The starting design was a 114-residue nanobody directed against a ferroxidase from the Tenebrionidae, the darkling beetles. It lay against the target's β-strands and adjoining loops, using all three complementarity-determining regions (CDRs) and part of its framework.

Target sequence: MFAFRSFFRAGRALAPFAHFRHLHSCTIQVLRAPNVQNSANLVFRLCSTQPLEVDASTFEKACDETLESLTEYFEQIVEEADNLKTADVAYTSGVLTVNLGPEYGTYVINRQSPNRQIWLSSPVSGPKRYDFVVRDQSWVYKHDGRTLHRLLQDEISRIVKIDVNFADCSYGKL

Starting nanobody: QVQLVESGGGLVQVGGSLRLSCVVSGSISSDDTMGWYRQAPGKRREMVADIIDPDITNYAGSVKGRFTISRDNAKKTSYLQMNNVKPEDTGVYYCRLVGDDEYWGQGTQVTVSS

All structures and changes in binding described here came from computation, and none was measured. Residues are numbered sequentially along each chain, without an antibody numbering scheme.

In CDR1, D31 lay against target W119 and made a backbone hydrogen bond to R129, while T33 rested on target P127. In CDR2, D50 and N58 hydrogen-bonded to target S121, and I52 touched target W119. CDR3 reached target P127, R129 and the stretch from Y141 to H143, while framework residues Y37 and M47 met the target around S125. Each mutant was compared with the parent sequence, meaning the best design up to that point.

The N58D mutant was predicted to bind far more weakly. In the parent, N58 of CDR2 hydrogen-bonded to the backbone of target T106 and to both the backbone and side chain of S121. With aspartate, no reliable pose emerged. Asparagine can donate and accept hydrogen bonds, whereas aspartate ordinarily only accepts them, so the substitution probably removed a needed donor and put a charge in its place.

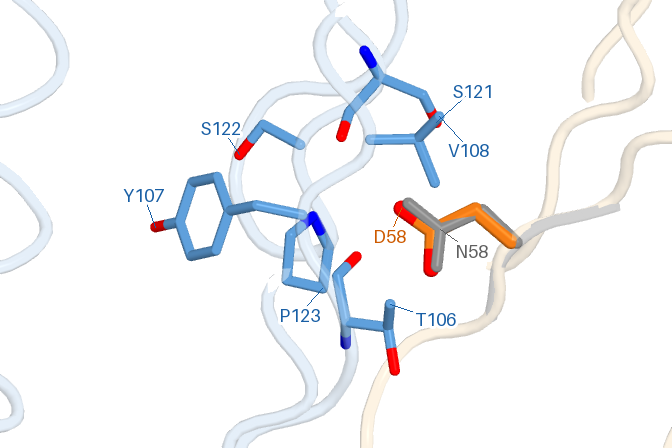
N58D laid onto the parent's pose near target T106, V108 and S121, with the old side chain gray, the new one orange and target residues blue. The close-ups each come from a single predicted structure, whose polar contacts are dashed; the text counts only contacts that most of the models share.

Shortening a CDR2 side chain with I52V was computed to be unfavorable. Isoleucine had rested against target W119, and the valine mutant could not be placed with confidence. Valine is one carbon smaller and may have reached the tryptophan ring less well.

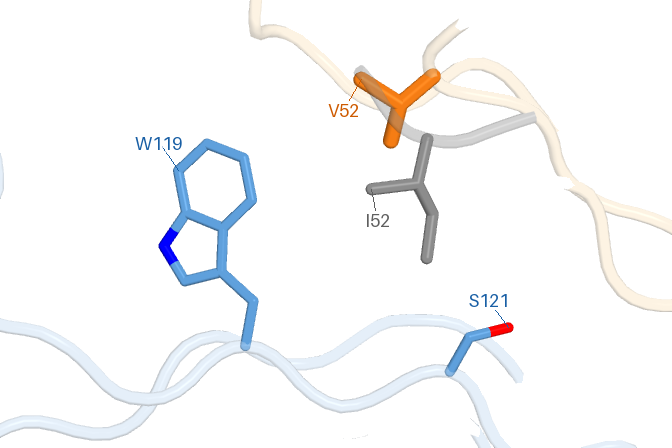
I52V laid onto the parent's pose beside target W119 and S121.

At the same position, I52M was predicted to bind much more tightly. Where isoleucine had touched only W119, methionine contacted target V108, W119 and S121. Its longer, flexible chain apparently spread across neighboring strands in a way that the β-branched residues could not. The pose shifted, giving binder D31 a hydrogen bond to target N115 and ending a like-charge approach between binder R44 and target R158. Binder Y37 and N58 lost hydrogen bonds to the backbone of target S125 and S121, respectively. This mutant became the parent sequence.

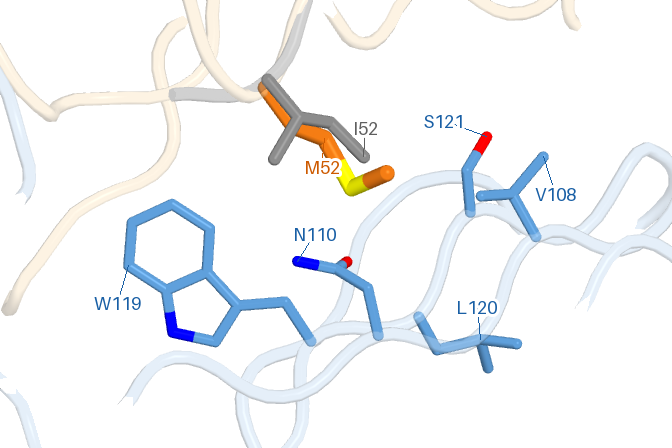
I52M near target V108, W119 and S121, with the old binder laid onto the new pose.

The CDR1 substitution T33F made the nanobody far less likely to bind, by the model. Phenylalanine kept threonine's contact with target P127 and added one with W119, but the pose moved. Binder M52 and N58 both left target V108, and D31 lost its bond to target N115. Although some contacts formed elsewhere, the large ring seems to have been accommodated at the expense of the CDR2 fit.

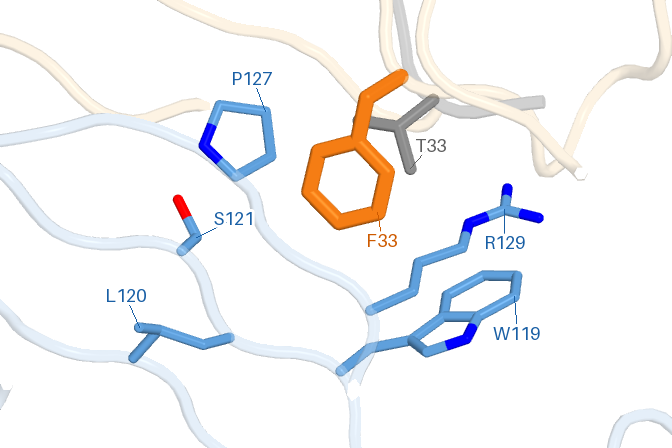
T33F beside target W119, P127 and R129.

D50Y, in CDR2, was computed to be strongly unfavorable. The aspartate had hydrogen-bonded to target S121, and with tyrosine the complex had no dependable arrangement. A short carboxylate is a good partner for a serine hydroxyl, and the much larger ring probably could not offer that bond from the same space.

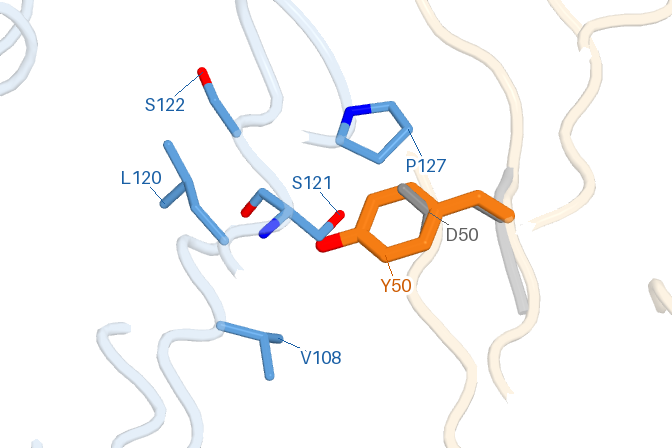
D50Y laid onto the parent's pose near target V108, S121 and P127.

With M52A, the nanobody was predicted to bind more weakly. Alanine kept none of methionine's steady contacts with target V108, W119 and S121. Binder Y37 and N58 recovered their hydrogen bonds to the target backbone, but these evidently did not compensate. Together with the valine and isoleucine results, this suggested that position 52 needed a nonpolar side chain with a long reach.

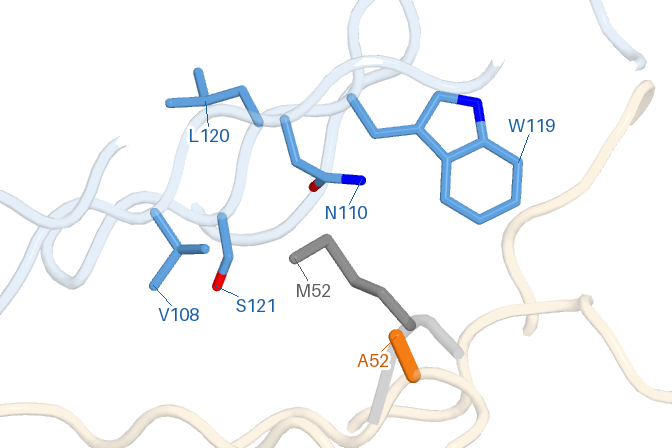
M52A near target V108, W119 and S121.

In CDR3, V98F was computed to be favorable. Valine had touched target P127 and made a backbone hydrogen bond to R129. Phenylalanine instead lay along P127, K128 and R129, a plausible fit because a flat ring can cover both proline and the hydrocarbon portions of lysine and arginine.

The pose adjusted as well. Binder T33 exchanged its contact with target P127 for a hydrogen bond to R129, binder N58 settled against target T106, and binder R96 met P127. Binder E102 lost its hydrogen bond to target Y141. The substitution was carried forward alongside I52M.

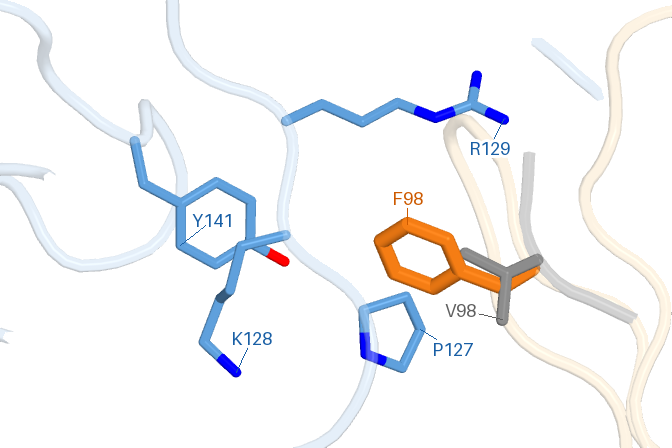
V98F near target P127, K128, R129 and Y141, with the old binder laid onto the new pose.

The Y103N mutant was predicted to bind much more weakly. Neither residue at this CDR3 position touched the target consistently, so direct contacts did not explain the result. The pose nevertheless shifted, separating binder I56 from target V95, R96 from target P127, and F98 from target R129. The tyrosine may have helped hold CDR3 in shape.

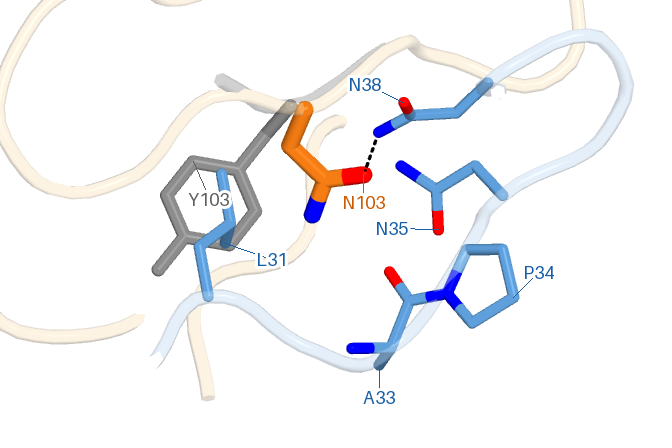
Y103N with target L31, A33, P34, N35 and N38, with the old binder laid onto the new pose.

By the model, I56A left the nanobody much less likely to bind. In the parent, this CDR2 isoleucine fitted against target V95 and N110, whereas alanine only grazed N110. A new hydrogen bond from binder D53 to N110 did not offset the change, which suggested that nonpolar coverage of V95 was worth more than the added polar contact.

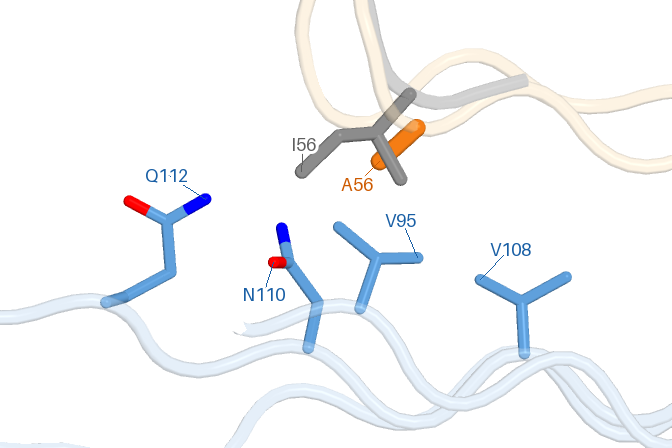
I56A near target V95, V108 and N110.

N58D was then made in the parent carrying I52M/V98F, and was again computed to be highly unfavorable. Here the asparagine nestled against target T106, V108 and S121, hydrogen-bonding to the backbone of T106 and S121 and to the serine side chain. Aspartate once more left the pose uncertain. The same result in two backgrounds supported the inference that this site needed a neutral amide.

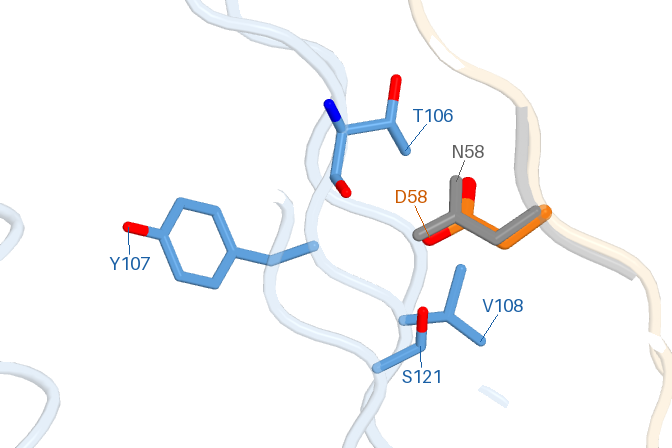
N58D laid onto the parent's pose near target T106, Y107, V108 and S121.

The D53S mutant, also in CDR2, was predicted to bind more tightly. Aspartate had hydrogen-bonded to target Q112. With serine, the link to Q112 became a backbone hydrogen bond, and the residue also rested against target W119. A small neutral side chain is easier to strip of water than a carboxylate, which may have let the loop settle beside the aromatic ring. The parent sequence now carried I52M/D53S/V98F.

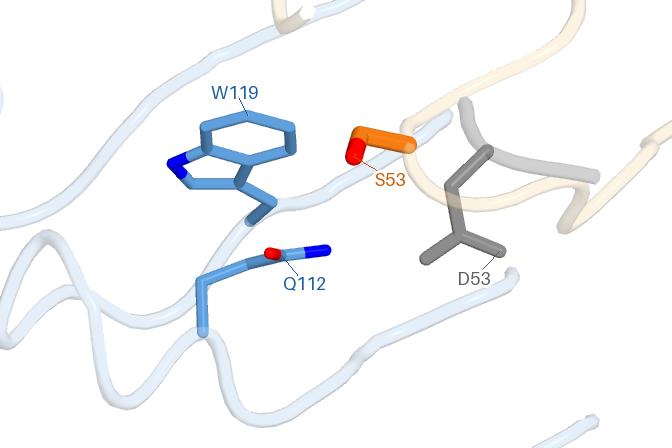
D53S beside target Q112 and W119.

For F98L, the computed effect was large and unfavorable. In this parent, the CDR3 phenylalanine covered target P127, K128, R129 and Y141. Leucine touched only P127 and made a backbone hydrogen bond to R129, much as the original valine had. Binder I56 also lost target V95. Hydrophobicity alone apparently could not replace the breadth of the ring.

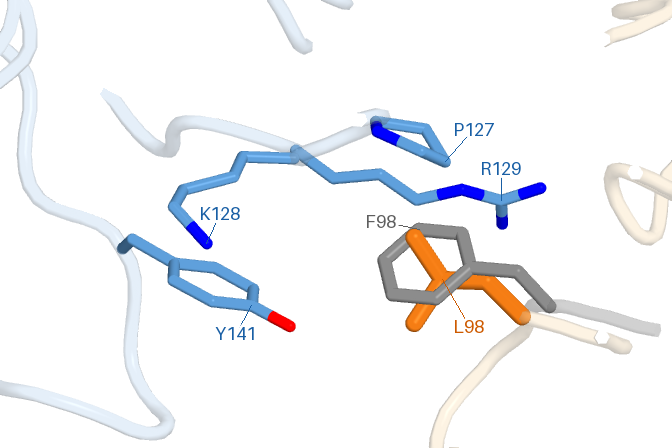
F98L near target P127, K128, R129 and Y141.

T33I was predicted to bind far more weakly. Isoleucine touched target W119, P127 and R129, but it lacked the hydroxyl with which threonine could hydrogen-bond to R129. As the pose shifted, binder S53 lost its bond to target Q112, N58 moved off target T106, and R96 left target P127. As with phenylalanine, a larger nonpolar residue at this CDR1 position gained local contacts while apparently disturbing the fit elsewhere.

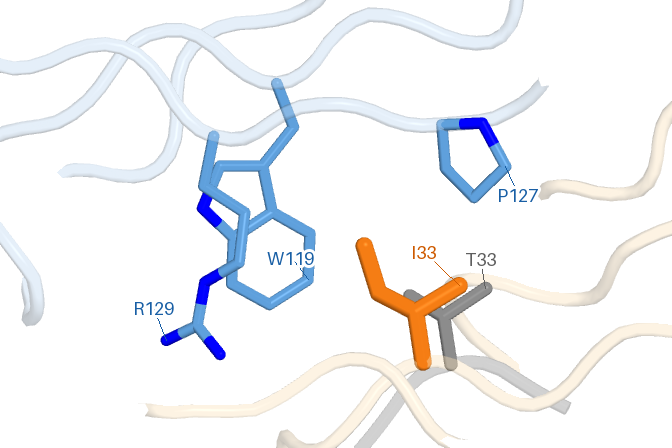
T33I beside target W119, P127 and R129.

The F98I mutant was also much less likely to bind, according to the model. Like leucine, isoleucine retained target P127 and made a backbone hydrogen bond to R129, but gave up the ring's close fit with K128, R129 and Y141. Binder T33 lost its bond to R129, while I56 and N58 drew away from target V95 and T106. Contacts gained elsewhere did not compensate. Valine, leucine and isoleucine had now each fared worse than phenylalanine, pointing to a preference for an aromatic surface.

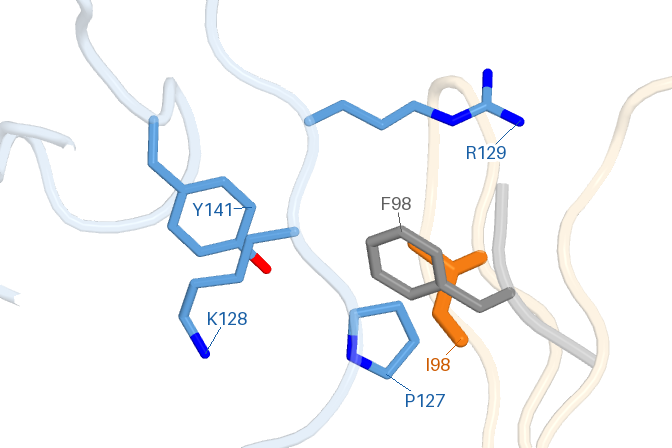
F98I near target P127, K128, R129 and Y141.

Y59S, at the edge of CDR2, was computed to be unfavorable. Tyrosine and serine both merely brushed target T106, so their own contacts offered little explanation. Binder S53 did lose its backbone hydrogen bond to target Q112, which hinted that the tyrosine supported the loop's conformation.

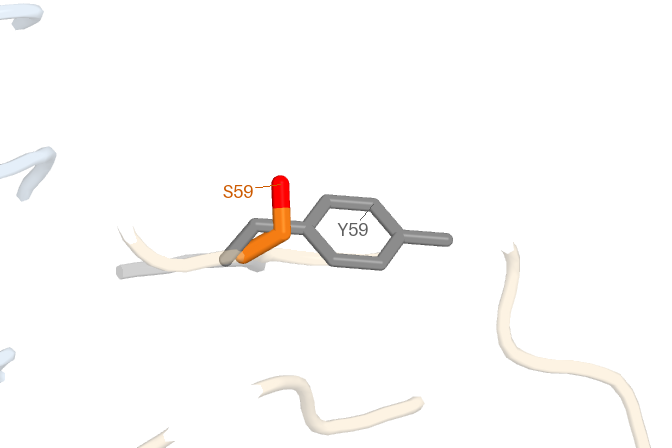
Y59S, with no target residue close enough to be drawn.

The nanobody was predicted to bind more weakly with R96V. This CDR3 arginine had lain against target P127, and the shorter valine made no lasting contact. Binder F98 also slipped off target K128 and R129, and T33 traded its bond to R129 for contact with P127. The long arginine side chain may therefore have helped position its neighbors as well as touching the target itself.

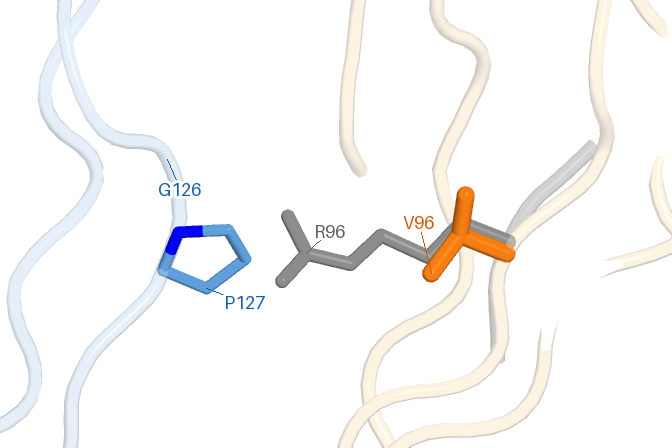
R96V near target G126 and P127.

Enlarging a CDR2 side chain with I56W was computed to be unfavorable. Tryptophan kept the contact with target N110 and reached W119, L120 and S121, but it left V95, and the nanobody adopted a different pose. The indole was probably too bulky for the space that isoleucine had occupied. Since both alanine and tryptophan lost V95 and fared worse, an intermediate size seemed to suit this site.

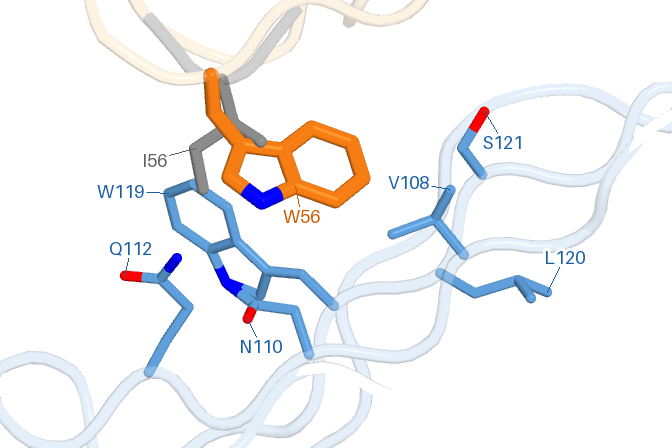
I56W near target N110, W119, L120 and S121, with the old binder laid onto the new pose.

The best design overall was I52M/D53S/V98F. It was predicted to bind much more tightly than the starting nanobody, and its interface was modelled with confidence.

Final nanobody: QVQLVESGGGLVQVGGSLRLSCVVSGSISSDDTMGWYRQAPGKRREMVADIMSPDITNYAGSVKGRFTISRDNAKKTSYLQMNNVKPEDTGVYYCRLFGDDEYWGQGTQVTVSS

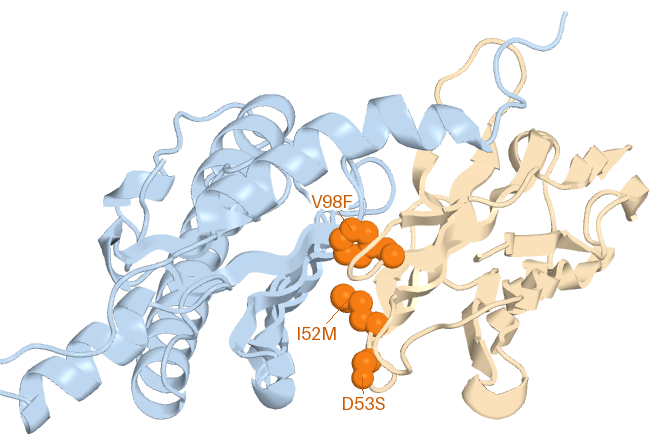
The whole final complex, with the target pale blue, the binder pale orange and the side chains that differ from the start shown as orange spheres.

The predictions favored a binder that covered two neighboring patches on the target's strands. On the patch spanning target V95 to S121, they called for a long, flexible nonpolar residue at binder position 52, a small neutral one at 53 and a medium-sized hydrophobic one at 56. Methionine, serine and isoleucine filled these roles. Target S121 and the backbone of T106 were best served by retaining the binder's short polar residues, D50 and the neutral amide of N58.

On the patch formed by target P127, K128, R129 and Y141, the predictions favored an aromatic ring at binder position 98, supported by the long side chain of R96 and the small, hydroxyl-bearing T33. They argued against added bulk at 33, 50 or 56, shortening 52, 56 or 96, a negative charge at 58, and aliphatic residues at 98. They also favored keeping binder Y59 and Y103, whose replacement was computed to be unfavorable even though neither had much contact with the target.